A nanobody against a DUF3343 domain

A tyrosine sits in a loop of our target, between a helix bearing hydrophobic side chains and a short strand, with an aspartate as its neighbor. The target is a DUF3343 domain-containing protein from a Bacilli bacterium, and our binder is a nanobody.

Here is the target: MHSESLKLLITFPTISDAIALEKYCHLHNIPGRLIPTPRKYSSGCGHAWCTELDYREDIIQLMDKYQIDYDGIYEYI

And here is the starting nanobody: QVQLVESGGGSVQPGESLRLSCQASGRISFLYYMAWYRQAPGKQRELVARISFFRKTEYGDSAWGRFTISRDNTRNTVYLQMTSLNVEDTAVYYCNGQVLKGRRSGRAREYWGRGTQVTVSS

Backbone model:
């Protein structure tokens, strides 16, 4: 049931930062994908990582471990 | 952008307890570290307690096992339970929050509340 749950959205200063998080999520079997950054959150590179809120702790651990550069971390519908 | 609002301060007698609360609001999913600092008149601001998003805690010397920090990640709220209060605990208590740091970001962005007064006197 996709449309009724909050998502976690992460925005980035550069496309390289976005690709880095995507790579680490794939390596660690954390679901999600890059999407065009919704206009409400636009800054930096125009692509954002979007995943289910259930993975918030996993994503935060990855971002801390690899010191991922980001612009913001939001809850998103 | 991010606001930290403290509550729960006040005047009490020695030996009594108080619970401070601080809620973060604004355009943010979470604060990675949340902390309490205090500043008594004529003294430097000092760390009382800090807690990570994963609930790892650090206590300053002034807490001496009398204070307990906890957090509610769903509400972006940090608490300080203070027991066995004495006159030396009289200070303004400030809430602090820090975001997750990236490789190139330099110093982690942090936010401060306006403070809440705690006064312990007979």
């Amino acid at each position: 049931m996709h449309s009724e749950s909050l998502k976690l959205l992460i925005t980035f200063p550069t496309i390289s930062d976005a690709i880095a998080l995507e790579k680490y999520c794939h390596l660690h079997n954390i679901p999600g994908r890059l999407i065009p950054t919704p206009r409400k959150y636009s800054s930096g590179c125009g692509h954002a990582w979007c995943t289910e809120l259930d993975y918030r702790e996993d994503i935060i651990q990855l971002m801390d471990k690899y010191q991922i550069d980001y612009d913001g971390i939001y809850e998103y519908i | 952008q991010v606001q930290l609002v403290e509550s729960g301060g006040g005047s009490v007698q020695p030996g009594e307890s108080l619970r401070l609360s601080c809620q973060a609001s604004g355009r943010i999913s979470f604060l990675y570290y949340m902390a309490w600092y205090r500043q008594a008149p004529g003294k430097q601001r000092e760390l009382v307690a800090r807690i990570s998003f994963f609930r790892k805690t650090e206590y300053g010397d002034s807490a001496w096992g009398r204070f307990t920090i906890s957090r509610d990640n769903t509400r972006n709220t940090v608490y300080l339970q203070m027991t066995s209060l004495n006159v030396e605990d009289t200070a303004v208590y400030y809430c602090n929050g820090q975001v997750l740091k990236g490789r190139r970001s330099g110093r982690a962005r942090e936010y401060w509340g306006r403070g809440t007064q705690v006064t312990v006197s007979s």

Every structure and binding effect you will meet comes from calculation rather than experiment. Numbering runs sequentially along each chain, without an antibody scheme.

That tyrosine is Y70, and the aspartate is D69. At the start, the nanobody's CDR1 lies against the target's strand at I73 and Y74, CDR2 covers the helix around I60, and CDR3 follows the loop. Each round mutates the working design, the best so far, and is compared with it. The mutated residues are always the binder's, and their partners are the target's.

We begin with F53Q+V99K+R103K. F53 in CDR2 rests on R56 and I60. In CDR3, V99 grazes Y70, and R103 contacts Y66, Q67 and D69. The combination is predicted to be harmful, and no reliable pose emerges. Putting polar groups beside I60 and Y70 may be costly, but we cannot separate the three mutations.

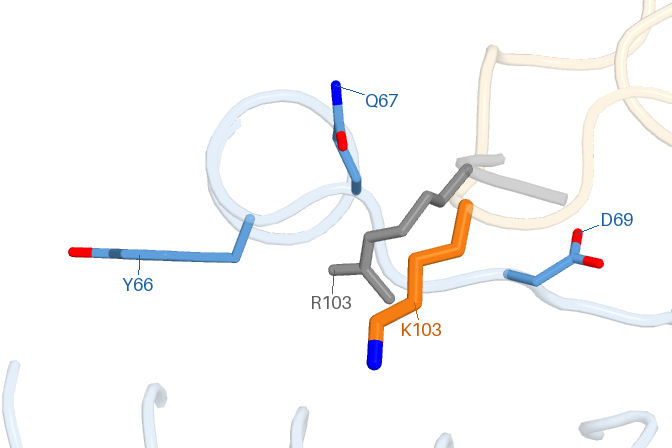
R103K near the target's Y66, Q67 and D69, with the old side chain gray, the new one orange and the target's residues blue. Only one of the repeated predictions is pictured each time, with dashes for its possible hydrogen bonds; the description keeps to bonds found in a majority of the models.

Now take S29Y+F30Y in CDR1. S29 makes a backbone hydrogen bond with I73 and touches Y74, while F30 lies on I60 and I73. This pair comes out behind in the prediction, with its placement uncertain. Perhaps a hydroxyl at position 30 is unwelcome between two isoleucines.

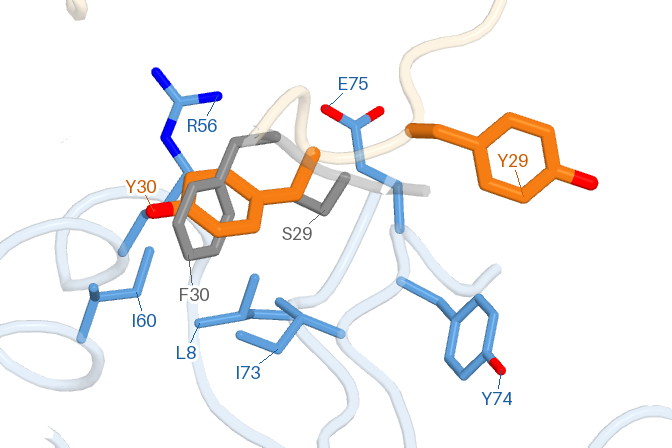
S29Y+F30Y with the target's I60, I73 and Y74.

Next is I28G+S29W+V99T. I28 only brushes I73, S29 bonds to that residue's backbone, and V99 grazes Y70. The set is predicted to be helpful and becomes the working design. W29 loses the backbone bond, but T99 and F30 now settle against Y70, and the binder's S105 bonds to D69. Glycine may let CDR1 fit the strand more closely, though none of the three is tested alone.

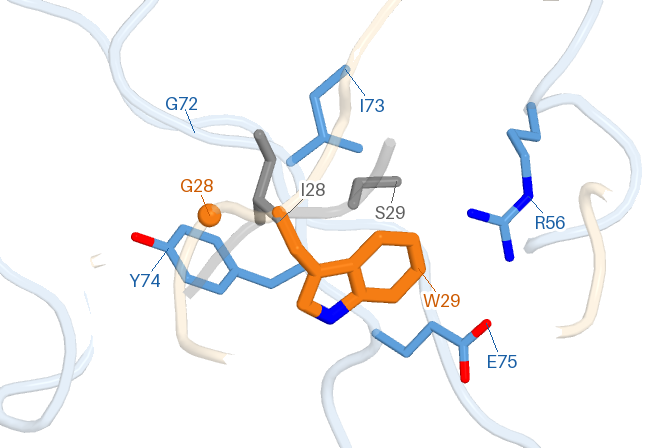
S29W+I28G beside the target's G72, I73 and Y74, with the two binders superposed.

In R55G+T99V+K101R, the CDR2 residue R55 has no lasting partner, T99 leans on Y70, and K101 in CDR3 skims Q67. The variant falls far behind in the prediction. Without a trustworthy pose, contacts cannot tell us why.

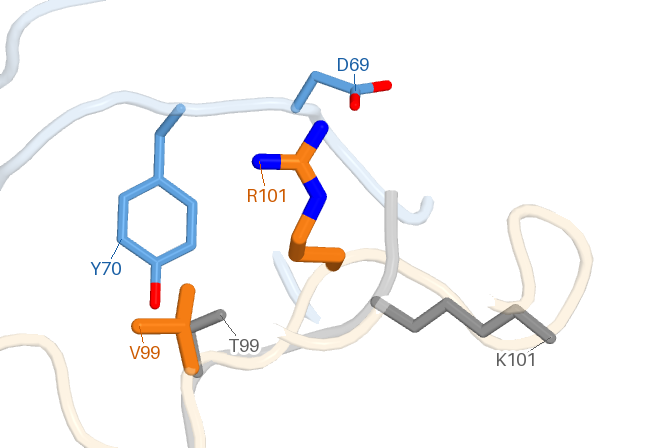
K101R+T99V superposed near the target's D69 and Y70.

Consider G28I+F30W+S105Y. G28 lies lightly along the strand, F30 nestles among I60, Y70 and I73, and S105 in CDR3 hydrogen-bonds to D69. These are predicted to be very harmful, and the binder finds no convincing position. All three add bulk, so crowding is plausible.

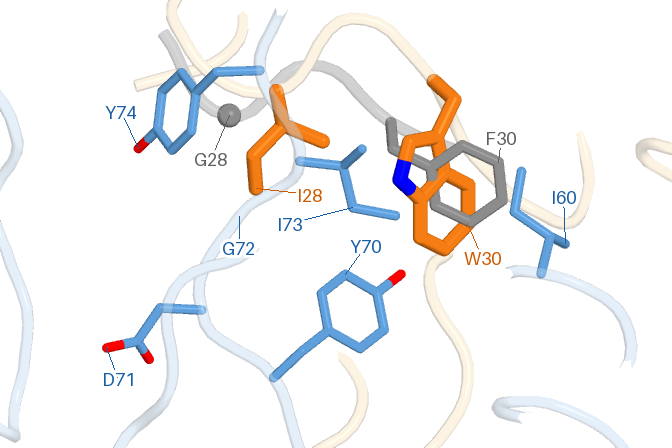
F30W+G28I superposed near the target's I60, Y70 and I73.

With R55G+L100I, we change the unengaged R55 and a CDR3 leucine that touches M63 and D64 and bonds to Y70 through its backbone. This comes out ahead in the prediction, and we keep both. I100 retains those contacts and adds packing against Q67 and Y70, while G55 stays unengaged. Isoleucine branches closer to the backbone and may fill this space better, although the glycine could help indirectly.

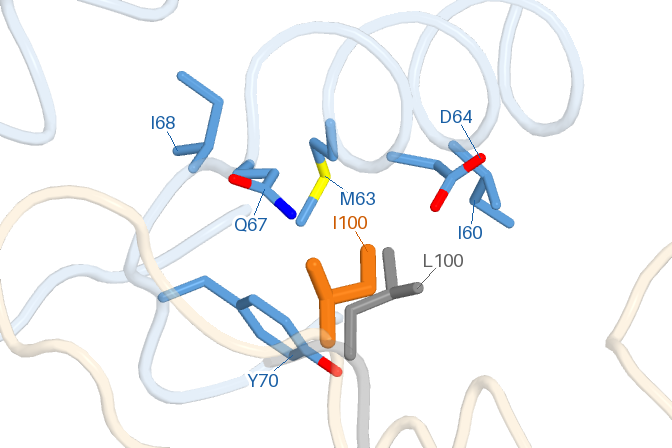
L100I among the target's M63, D64, Q67 and Y70.

We turn to Y32L+F54W+R103K. Y32 in CDR1 touches I60 and D64 and hydrogen-bonds to the latter. F54 in CDR2 covers E57, I60 and Q61, and R103 shares a backbone bond with Q67. The prediction puts this variant behind. L32 touches only D64, W54 gives up E57 and bonds to D64, and K103 adds packing on Q67. Meanwhile F30, T99 and I100 each lose a contact with Y70, which may outweigh those gains.

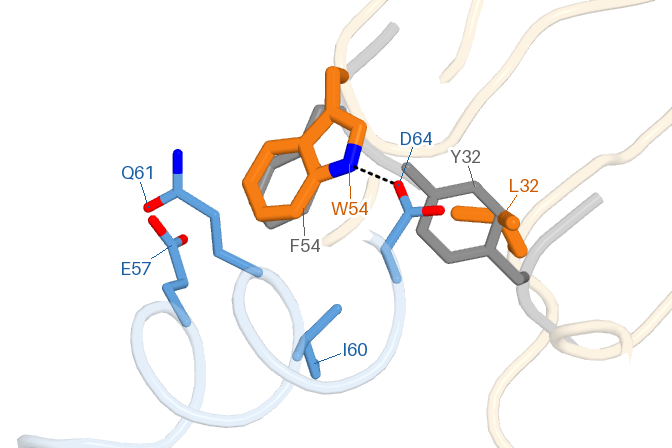
F54W+Y32L against the target's E57, I60, Q61 and D64.

Then comes G28L+Y32F+T99V. G28 by now has a backbone bond with I73, Y32 bonds to D64, and T99 rests on Y70. The result is predicted to be strongly harmful, with no dependable pose. Both rounds that restore valine at 99 fare badly, but each carries other mutations, so threonine's importance remains an inference.

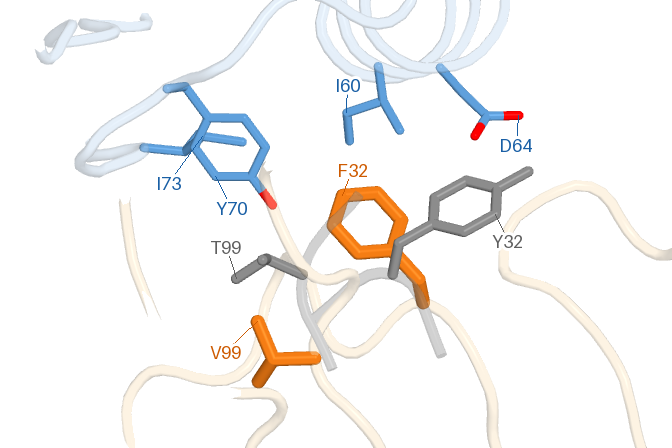
Y32F+T99V with the target's I60, D64, Y70 and I73.

In W29I+Y32L+R103K, W29 hardly reaches I73, Y32 contacts I60 and D64, and R103 has its backbone bond with Q67. The trio is predicted to be helpful and carries forward. I29 remains peripheral, L32 touches D64, and K103 lies against Q67. Two of these mutations also appeared with F54W, but this time the Y70 contacts survive. That suggests the tryptophan at 54 was a liability, or the isoleucine at 29 is an asset, or both.

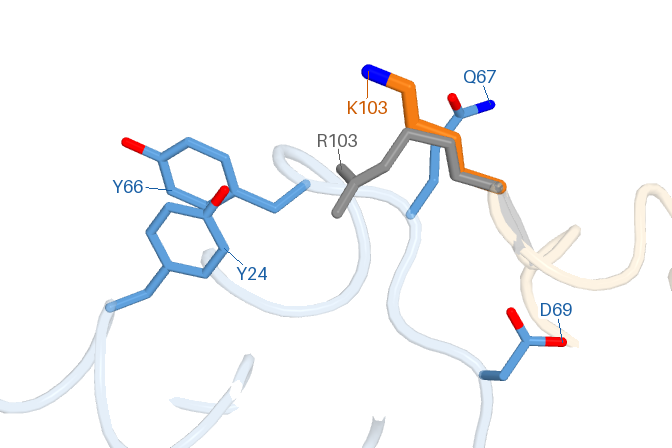
R103K beside the target's Y66, Q67 and D69.

What about G28P+F53W+G102E? G28 bonds to the I73 backbone, F53 sits on I60, and G102 in CDR3 skims Q67, I68 and D69. The variant lands far behind in the prediction and cannot be placed with confidence. Proline has no backbone NH to donate, and glutamate would bring negative charge near D69, so either could be responsible.

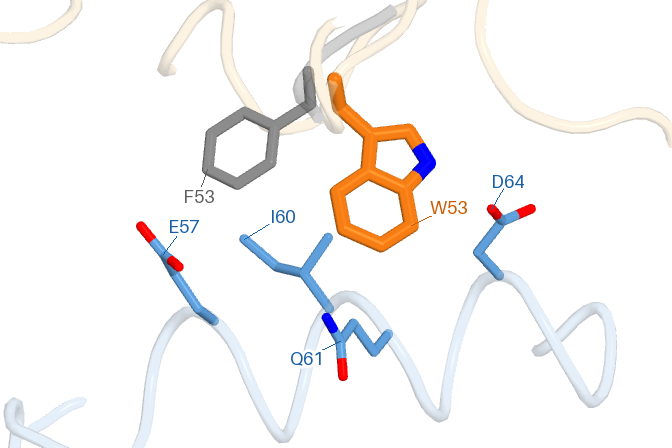
F53W superposed near the target's E57, I60, Q61 and D64.

R27Y+S105R+R109M alters the edges of the interface. R27 in CDR1 bonds to the K40 backbone and touches Y74. S105 bonds to D69, and R109 in CDR3 reaches the backbone of Y70 and D71. The set is predicted to be very harmful, leaving the pose unresolved. Replacing three hydrogen-bonding side chains at once probably removes too much support.

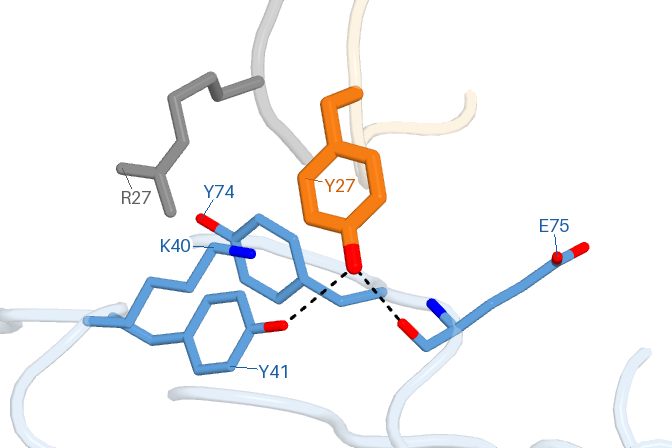
R27Y near the target's K40, Y41 and Y74.

Next we have G28I+T99F, replacing the glycine bonded to I73 and the threonine against Y70. This pair comes out far behind in the prediction, with no credible arrangement. The starting design accommodated I28, but every later replacement of the glycine accompanies a loss, hinting that the current fit leaves little room there. Phenylalanine might also crowd Y70.

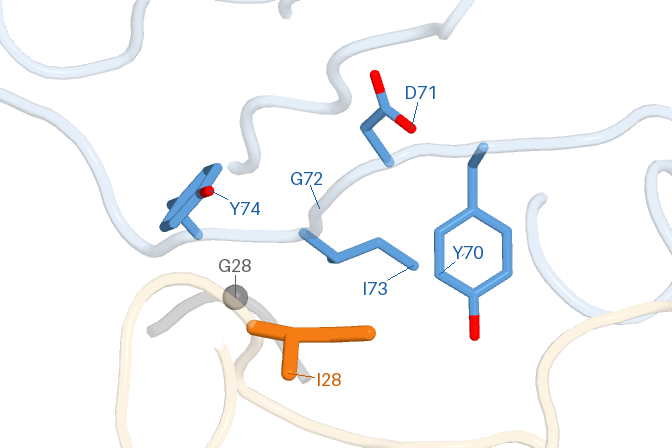
G28I along the target's Y70 to Y74.

Take F30I+S105H+R109I. F30 contacts I60, Y70 and I73, S105 bonds to D69, and R109 holds the backbone of Y70 and D71. The predicted harm is large. I30 keeps both isoleucines and a backbone bond to Y70 but no longer packs against that tyrosine. H105 only grazes D69, and I109 disengages. The likely cost is a looser hold on the loop from both sides.

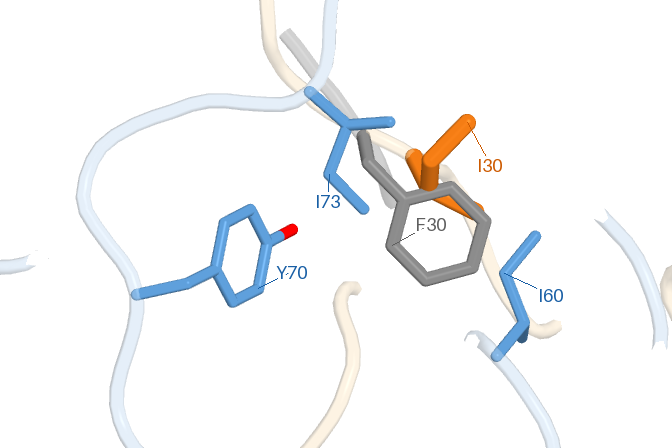
F30I among the target's I60, Y70 and I73.

R27Q+S105K+R109Q again changes the residues that bond to K40, to D69, and to Y70 and D71. It finishes behind in the prediction. Q27 keeps Y74 but loses K40, and neither K105 nor Q109 finds a steady partner. The binder's R107 gains a salt bridge with D69, apparently too little compensation. Polarity alone seems insufficient without the right reach.

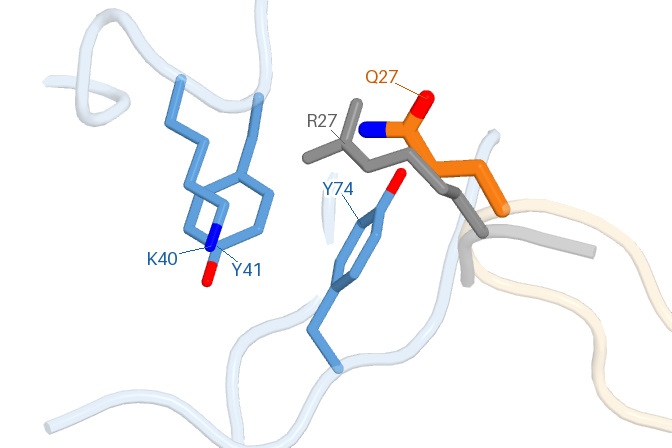
R27Q beside the target's K40, Y41 and Y74.

Now F53W+G102V+R104S. F53 rests on I60, G102 skims the loop, and R104 in CDR3 forms salt bridges with D17 and D69. Together they are predicted to be severely harmful. W53 adds R56, V102 presses on D69 and Y70, and S104 still hydrogen-bonds to D69. But both salt bridges vanish, and F30 and T99 stop packing on Y70. The added bulk seems a poor exchange for those interactions.

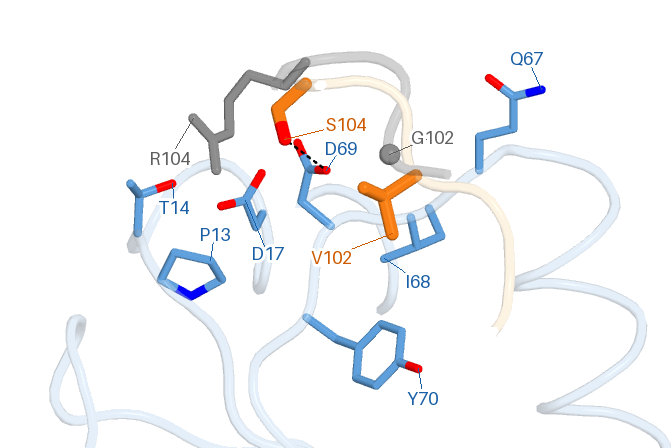
R104S+G102V with the target's D17, D69 and Y70.

In F30Y+G102F+R104T, we change the ring among I60, Y70 and I73, the glycine beside the loop, and the arginine bridging D17 and D69. The variant trails far behind in the prediction and has no reliable pose. A buried hydroxyl, crowding and lost charge pairing could each contribute.

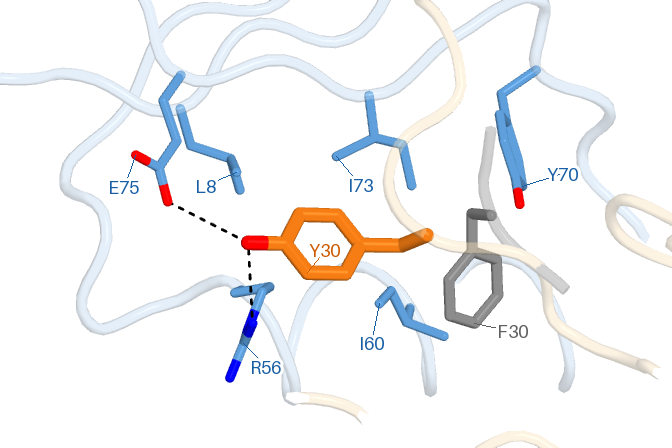
F30Y near the target's I60, Y70 and I73.

The best design is therefore the one from round nine, carrying I28G+S29I+Y32L+R55G+V99T+L100I+R103K relative to the start. It comes out far ahead of the starting nanobody in the prediction, with moderate confidence in its modelled interface.

Its sequence is: QVQLVESGGGSVQPGESLRLSCQASGRGIFLLYMAWYRQAPGKQRELVARISFFGKTEYGDSAWGRFTISRDNTRNTVYLQMTSLNVEDTAVYYCNGQTIKGKRSGRAREYWGRGTQVTVSS

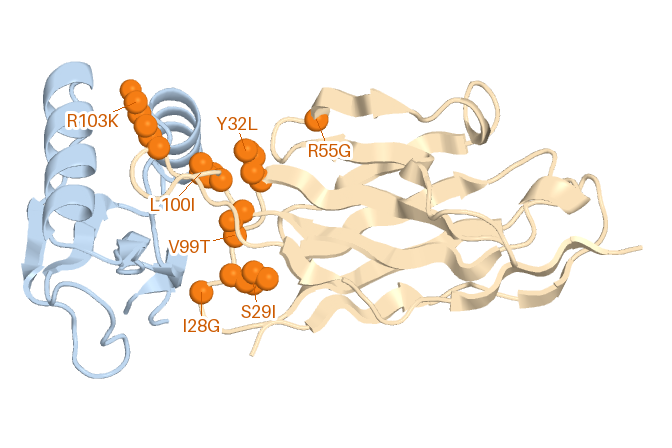
The final complex, with the target pale blue, the binder pale orange and the side chains that differ from the start as orange spheres.

So what does this target want? The predictions favor surrounding its Y70 with the binder's phenylalanine at 30, threonine at 99 and isoleucine at 100, while phenylalanines at 53 and 54 cover the target's I60. They favor arginine at 104 to bridge the acidic D17 and D69, a small serine at 105 to bond with D69, and arginines at 27 and 109 to reach exposed target backbone. Glycines at binder positions 28 and 102 appear to suit the close approach to the strand and loop.

Because the mutations came in groups, these preferences are inferences. With that caution, the predictions argue against bulk at the two glycines, larger rings at 30, 53 or 54, and any exchange that gives up the salt bridges or the packing around the target's Y70.